# Fitting a helical minibinder to an ArsR-type domain

A phenylalanine, set among helical leucines and alanines, marks the binding site on this target, an HTH ArsR-type domain-containing protein from Glycomycetaceae. The binder has 90 residues and three helices. All structures and binding outcomes here are computed, not measured.

Target: MSRTIELTLTDVSAAEHSDASLLEHAKDLAPQFKALADENRLAIVLLLSEHSRTVRELTEATGLAQTLVSHHLAPLRDLGLVSVVPKGRSNVYSLCCDAFSAPLRALAGLSNPVEHNGCC

Starting binder: MSKKEEILKELKKNTKAFLKFLDAMSKIRKKIEKEIKKAKKDGSEKGKKEYKSLLKFRKIFEKVFRKQGSKEFKELAELLEELEKVLKKS

Modelled complex:
């Protein structure tokens, strides 16, 4: 159920009452789709959708080098789609569910909301 | 540039980016299954650990992108293209 993108024609049609609202909706979606249009970065997002993780944990789960994982986290962080919190000597990354536009909230909503640090 | 032209420009960007996102999803699905087959053939302790990790990752992926979900993403792309056509004529 929550895995289905719930963008409907209704959301786009409702914007017909305001050109500015339609434009703002369109401006929000493209950067987020672009950020997720990389196989490795999407895999990282899917892993974070389950629970927060350190870079080391992401490296182990994806098989990617640590520098490549960090490279992919940067665009997500720049868009506010992930947050980072220090925990000892490690940085823990989490999805910011509220930052995802409605069509993409299914990806973010797979995380456990009660265990998710409020972000952004 | 008019508001219609700005909206049309952003819809074109959305359509292009969304199609690339669908492609990334397809690549992950194919890679997951390929790596699972490879890890299953590897009988070592490392291969067994990798196999379990890949099954867990597939489970996460399937929660988000069930077969029906992929159809709905394609339908969204088609809706964005149709809206683009309508705005061009208006």
């Amino acid at each position: 159920m929550s895995r289905t993108i719930e963008l409907t024609l209704t959301d786009v049609s409702a914007a017909e009452h305001s050109d500015a609202s339609l434009l703002e909706h369109a401006k929000d979606l493209a950067p987020q789709f672009k950020a997720l249009a990389d196989e490795n970065r999407l895999a990282i997002v899917l892993l974070l959708s389950e629970h927060s993780r350190t870079v080391r944990e992401l490296t182990e789960a994806t098989g990617l080098a640590q520098t490549l994982v960090s490279h992919h986290l940067a665009p997500l962080r720049d868009l506010g789609l992930v947050s980072v919190v220090p925990k000892g000597r490690s940085n823990v990354y989490s999805l910011c569910c509220d930052a995802f536009s409605a069509p993409l909230r299914a990806l973010a909503g797979l995380s456990n909301p009660v265990e998710h640090n409020g972000c952004c | 540039m008019s508001k219609k032209e700005e909206i049309l420009k952003e819809l074109k960007k959305n359509t292009k980016a969304f199609l690339k996102f669908l492609d990334a999803m397809s690549k992950i699905r194919k890679k997951i299954e390929k790596e699972i087959k490879k890890a299953k053939k590897d009988g070592s302790e490392k291969g067994k650990k990798e196999y379990k990790s890949l099954l867990k990752f597939r489970k996460i992926f399937e929660k988000v992108f069930r077969k029906q979900g992929s159809k709905e993403f394609k339908e969204l792309a088609e809706l964005l293209e149709e809206l683009e056509k309508v705005l061009k004529k208006s």

Each design is made from, and compared with, the best so far, called the reference. Mutations are always in the binder.

## 1. I60M

Does I60M strengthen binding?

Prediction: No, binding gets weaker. Binder Ile60, in helix 2, rests against target Leu46 and Glu50. The methionine variant has no reliable modelled placement, so contacts cannot explain the loss.

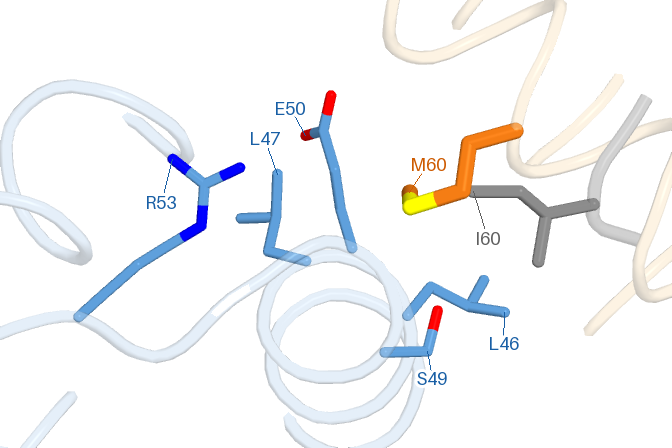
I60M near target Leu46 and Glu50, with the old side chain gray, the new one orange and target residues blue. Each close-up shows one of several predicted models, with close polar atoms joined by dashes; the description keeps to bonds found in a majority of the models.

## 2. N14V

Does the N14V variant bind more tightly than the reference?

Prediction: Yes, far more tightly. Binder Asn14, in helix 1, hydrogen-bonds to the backbone of target Ala26 and Ala30. Valine gives up those bonds but still touches both residues and adds Leu29. The binder shifts, bringing its Phe65 to target Phe100 and its Phe73 to target Leu104. This greasy patch probably suits a nonpolar side chain better than an amide. N14V joins the reference.

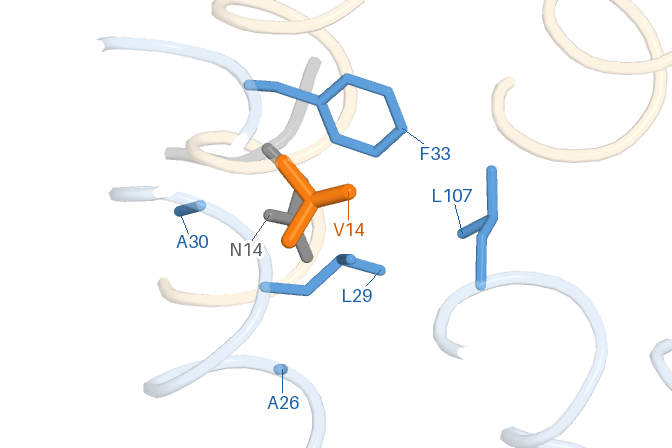
N14V beside target Ala26, Leu29 and Ala30.

## 3. I60K

What happens to binding in the I60K variant?

Prediction: It likely drops sharply. Lysine loses isoleucine's hold on target Leu46 and Glu50, and binder Lys56 loses its salt bridge to Glu50. Despite the nearby acid, nonpolar contact seems to matter more here than positive charge.

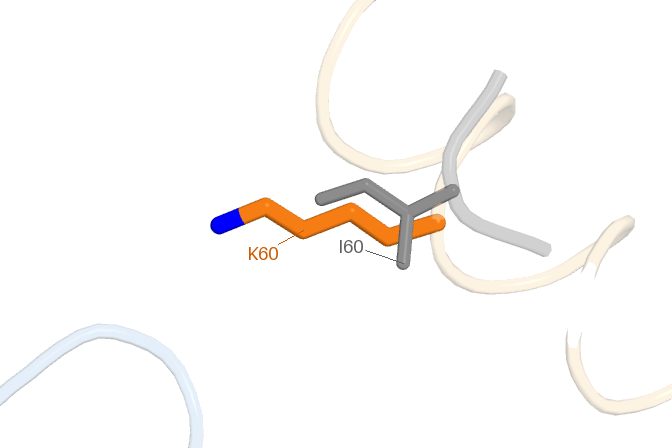
I60K, with the old binder overlaid on the new pose and no target residue close enough to draw.

## 4. E10Q/F65V

Is E10Q/F65V neutral for binding?

Prediction: No, it is detrimental. Binder Gln10 keeps glutamate's contacts with target Leu23 and Lys27 and adds Ala26. In helix 2, Val65 lacks the ring that reached target Leu46 and Phe100. That loss is a plausible cause, but neither mutation is tested alone.

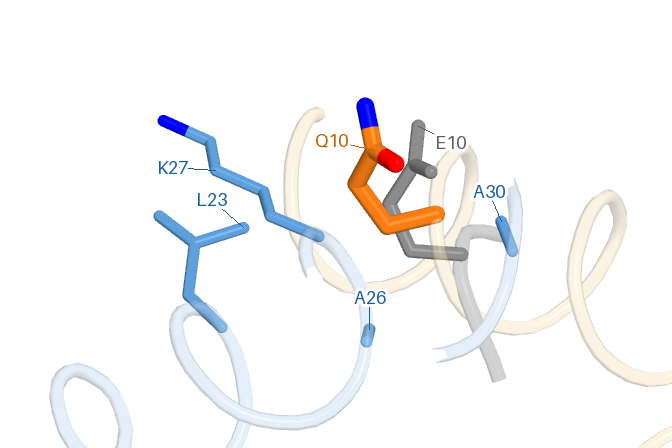
E10Q beside target Leu23, Ala26 and Lys27.

## 5. I60M

How does I60M bind compared with the reference, which now carries N14V?

Prediction: It binds more weakly. Methionine still meets target Leu46 and Glu50, but binder Phe57 leaves target Ala43 and binder Phe65 leaves Leu46. The flexible chain may support its neighbours less well than branched isoleucine.

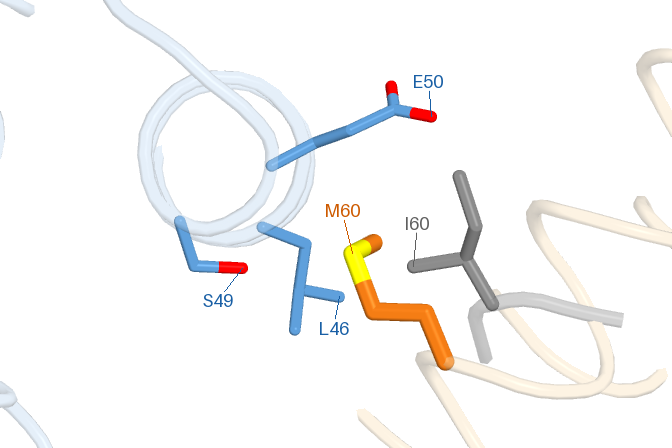
I60M beside target Leu46, Ser49 and Glu50.

## 6. K27Y

Is the interaction likely to be reinforced by K27Y?

Prediction: No, it is likely left as is. Lysine and tyrosine at this helix 1 position both lie against target Glu39, suggesting that the positive charge is dispensable.

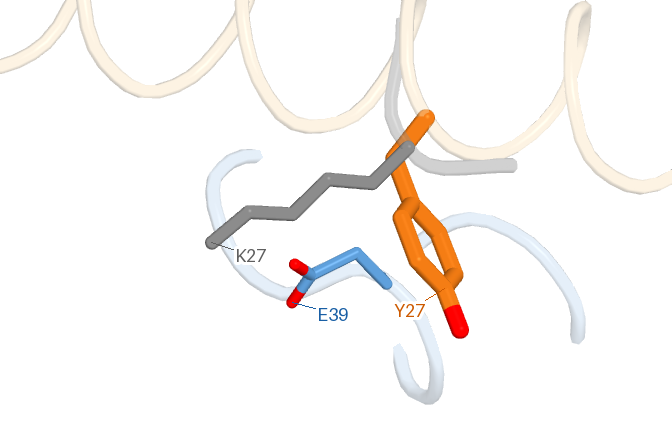
K27Y beside target Glu39.

## 7. M25V

Does M25V strengthen binding?

Prediction: Yes, it strengthens binding. Both side chains only graze target Leu42 from helix 1, and binder Phe61 loses contact with target Leu46, so the contacts do not explain the gain. M25V is carried forward.

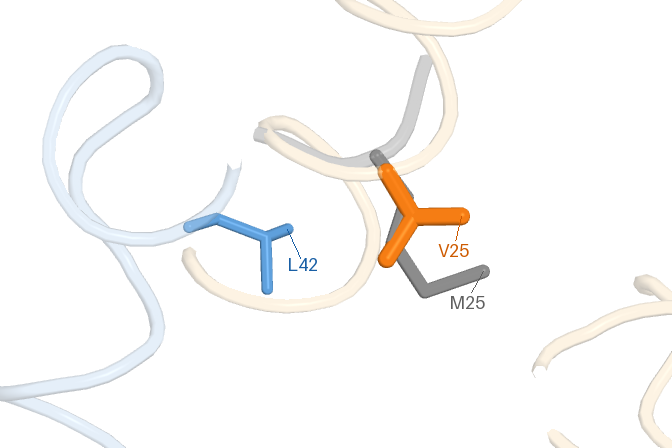
M25V near target Leu42.

## 8. E6R

Does the E6R variant bind more tightly than the reference?

Prediction: No, about as tightly. Binder Glu6, early in helix 1, touches target Leu23 and forms a salt bridge with target Lys27. Arginine loses the bridge and only brushes Leu23, so this ion pair apparently contributes little.

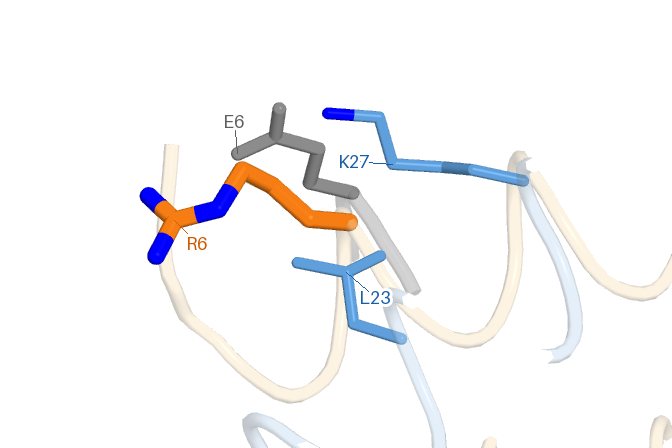
E6R near target Leu23 and Lys27.

## 9. I60M

What happens to binding when I60M is added to N14V/M25V?

Prediction: It likely falls steeply. Methionine retains target Leu46 and Glu50 and even reaches Leu47, leaving the drop unexplained by contacts. Touching more of the target need not mean fitting it better.

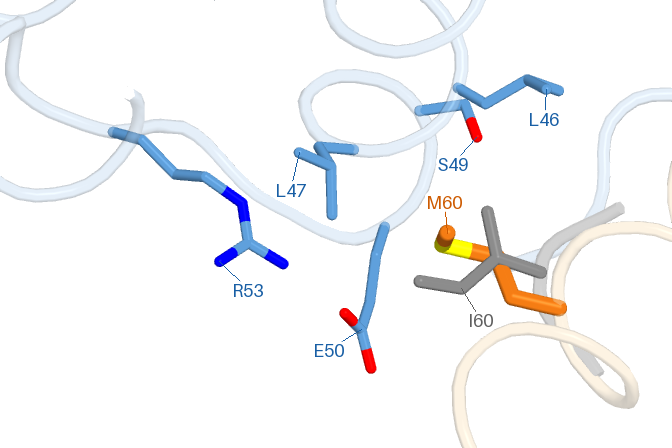
I60M beside target Leu46, Leu47 and Glu50.

## 10. L80F

Is L80F neutral for binding?

Prediction: Yes, about neutral. Binder Leu80, in helix 3, touches target Leu107, whereas phenylalanine finds no lasting partner. The binder shifts, its Val14 gaining target Phe33 while its Val64 and Phe65 lose target Phe100. These changes may offset one another.

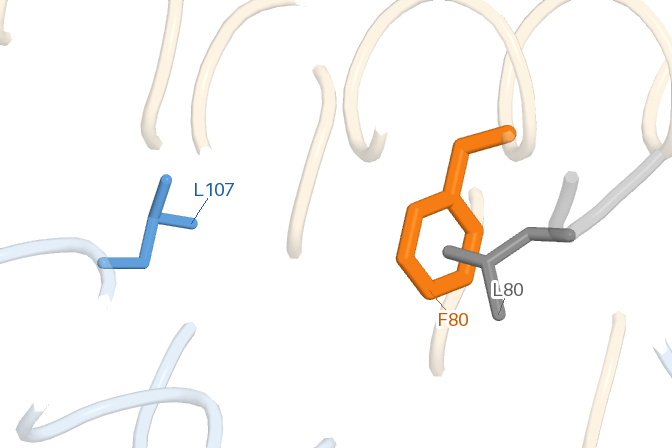
L80F near target Leu107.

## 11. Q68R

How does Q68R bind compared with the reference?

Prediction: It binds much as the reference does. Binder Gln68, in the loop after helix 2, has no persistent target contact. Arginine reaches target Leu104, but a charged side chain may gain little against leucine.

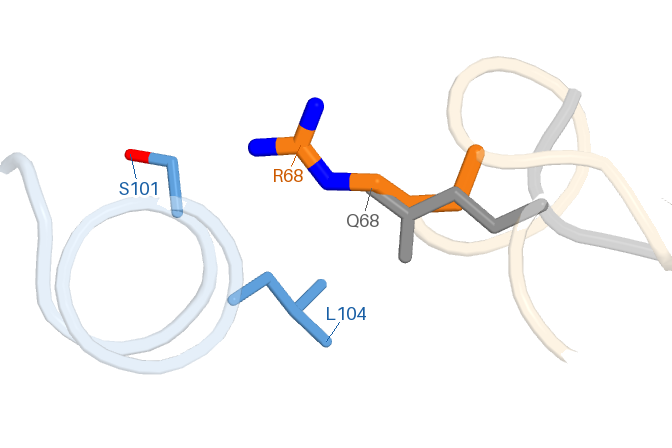
Q68R beside target Ser101 and Leu104.

## 12. A24E

Is the interaction likely to be reinforced by A24E?

Prediction: No, it is likely undermined. Binder Ala24, in helix 1, sits against target Ala37. Glutamate extends to target Asp38 and hydrogen-bonds to the backbone of Glu39, but brings its negative charge close to Glu39's own. Repulsion and crowding probably outweigh the new bond.

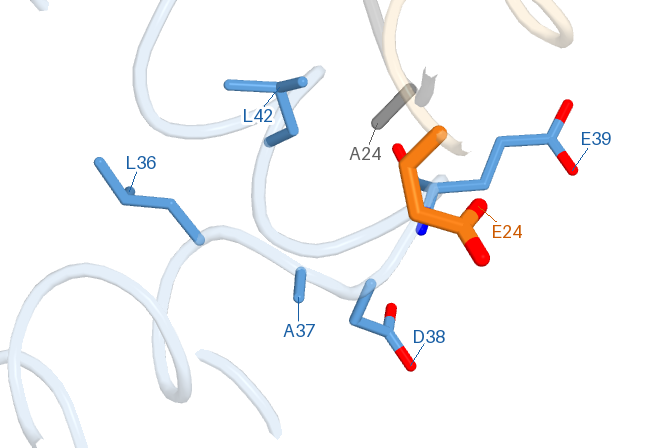
A24E beside target Ala37, Asp38 and Glu39.

## 13. A24H/V64F

Does A24H/V64F strengthen binding?

Prediction: No, binding gets much weaker. Binder His24 reaches past target Ala37 to Asp38 and Glu39, bonding to the latter's backbone. In helix 2, Phe64 keeps valine's contact with target Leu46 but trades Phe100 for Ser49. The binder shifts, and its Ala17, Phe18 and Phe21 lose target Phe33, Leu107 and Ala37, respectively. Either larger side chain could be responsible.

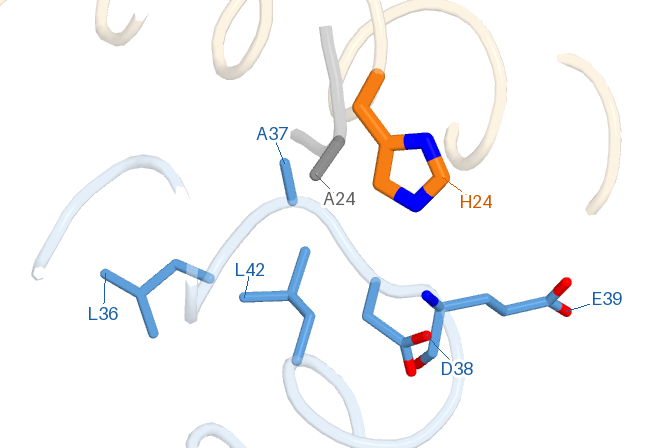
A24H beside target Ala37, Asp38 and Glu39.

## 14. I28F

Does the I28F variant bind more tightly than the reference?

Prediction: No, far less tightly. Binder Ile28, in helix 1, nestles against target Glu39, Leu42 and Ala43. Phenylalanine adds Leu46, but the binder moves, and its Phe18 and Phe21 again lose target Leu107 and Ala37. The ring seems too bulky for this spot.

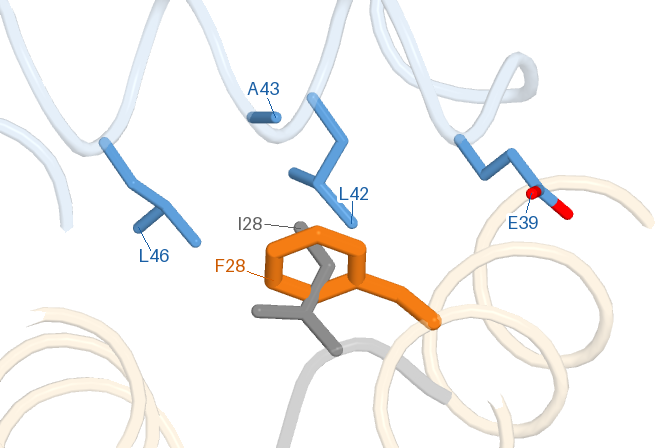
I28F among target Glu39, Leu42, Ala43 and Leu46.

## 15. F57A

What happens to binding in the F57A variant?

Prediction: It likely goes far down. Binder Phe57, in helix 2, covers target Ala43, Leu46 and Leu47. Alanine holds none of them, and binder Ile60 also loses Leu46. The ring appears to anchor this hydrophobic cluster.

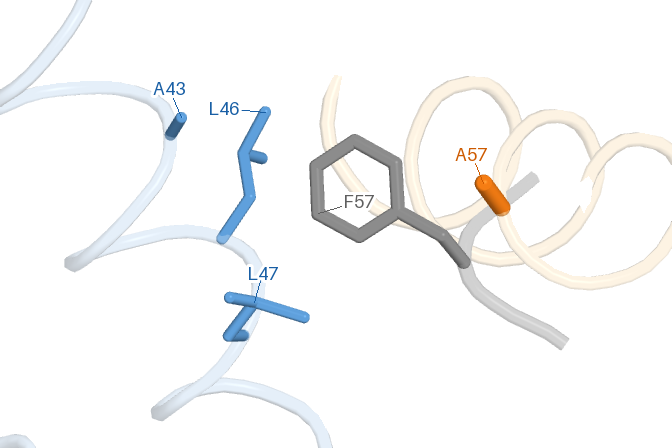
F57A facing target Ala43, Leu46 and Leu47.

## 16. L83I

Is L83I neutral for binding?

Prediction: Yes, essentially neutral. Binder Leu83, in helix 3, touches target Val12 and Leu110. Isoleucine only skims target Thr8, which binder Leu79 now contacts too. This end of the interface seems adaptable.

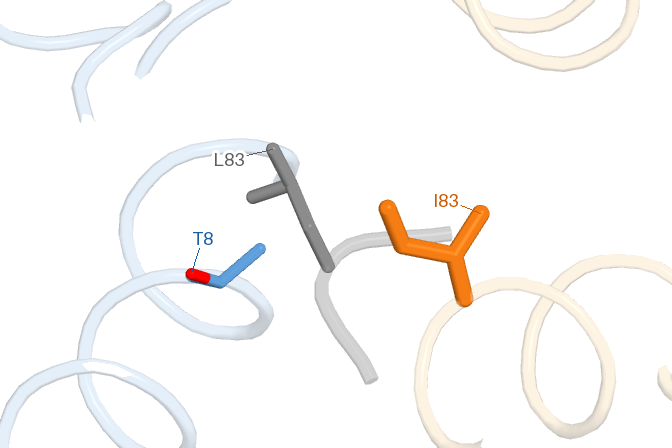
L83I near target Thr8, with the old binder overlaid on the new pose.

## 17. K4R

How does K4R bind compared with the reference?

Prediction: It binds about equally well. At the start of helix 1, lysine and arginine offer the same charge and only glancing contact with target Asp19.

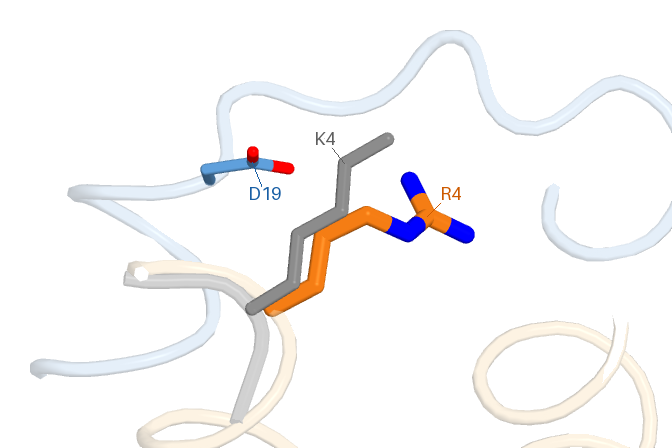
K4R near target Asp19.

## 18. F57Y

Is the interaction likely to be reinforced by F57Y?

Prediction: No, it is likely undermined. Tyrosine keeps target Leu46 and Leu47 but loses Ala43, and binder Ile60 slips off Leu46. The ring probably preserves part of what alanine forfeits, while the hydroxyl fits this nonpolar patch poorly.

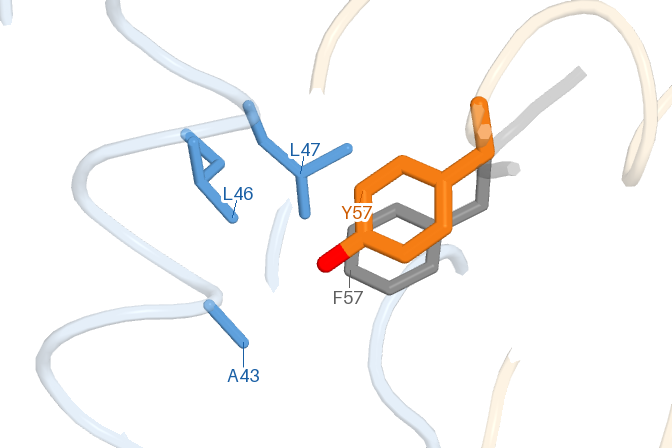
F57Y beside target Ala43, Leu46 and Leu47.

## 19. V64A/Q68Y

Does V64A/Q68Y strengthen binding?

Prediction: Yes, it strengthens binding. Binder Ala64 gives up valine's contact with target Leu46 but keeps Phe100, while Tyr68 reaches target Leu104, which glutamine did not hold. Less bulk in the helix or an aromatic face against leucine could help, but their effects cannot be separated. Both mutations are kept.

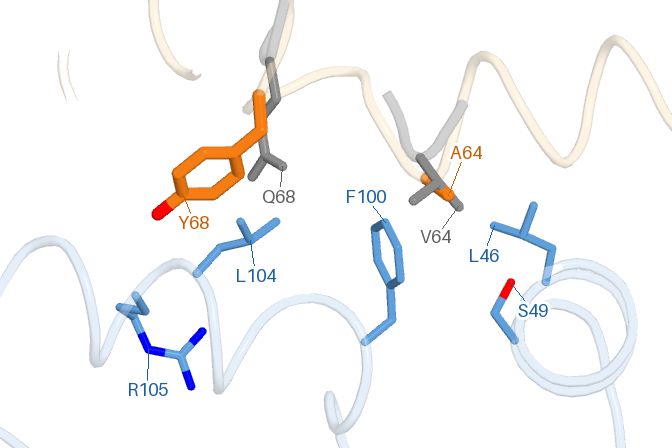
V64A/Q68Y near target Leu46, Phe100 and Leu104.

## What the target wants

The best design is N14V/M25V/V64A/Q68Y, with a confidently modelled interface and far better predicted binding than the start.

Final binder: MSKKEEILKELKKVTKAFLKFLDAVSKIRKKIEKEIKKAKKDGSEKGKKEYKSLLKFRKIFEKAFRKYGSKEFKELAELLEELEKVLKKS

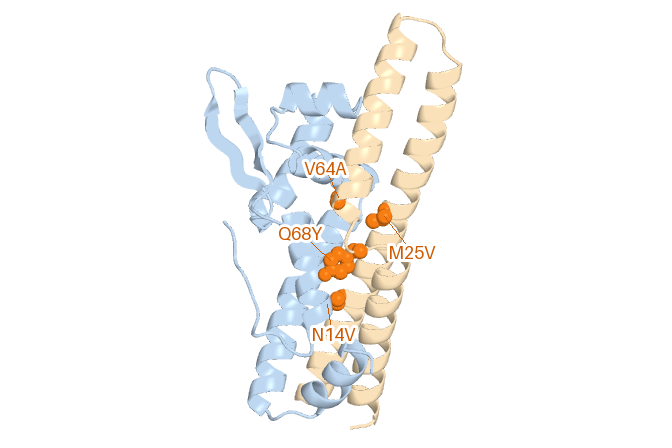
The final complex, with the target pale blue, the binder pale orange and side chains that differ from the start as orange spheres.

The predictions favor closely fitted nonpolar side chains. In binder helix 1, that means Val14 against target Ala26, Leu29 and Ala30, small Ala24 against target Ala37, and Ile28 against target Leu42 and Ala43. Valine is also preferred to methionine at binder position 25. Binder Phe18 and Phe21 meet target Phe33, though neither is varied.

In helix 2, the predictions favor Phe57 and Ile60 around target Leu46, and retaining Phe65, whose replacement is tested only in a pair. Binder Ala64 and Tyr68 are favored together, facing target Phe100 and Leu104. Binder positions 4, 6, 27, 80 and 83 tolerate the substitutions tried.

The predictions argue against an acid at binder position 24, a ring at 28, alanine or tyrosine at 57, and methionine or lysine at 60. On this surface, a good hydrophobic fit appears to count for more than extra hydrogen bonds or salt bridges.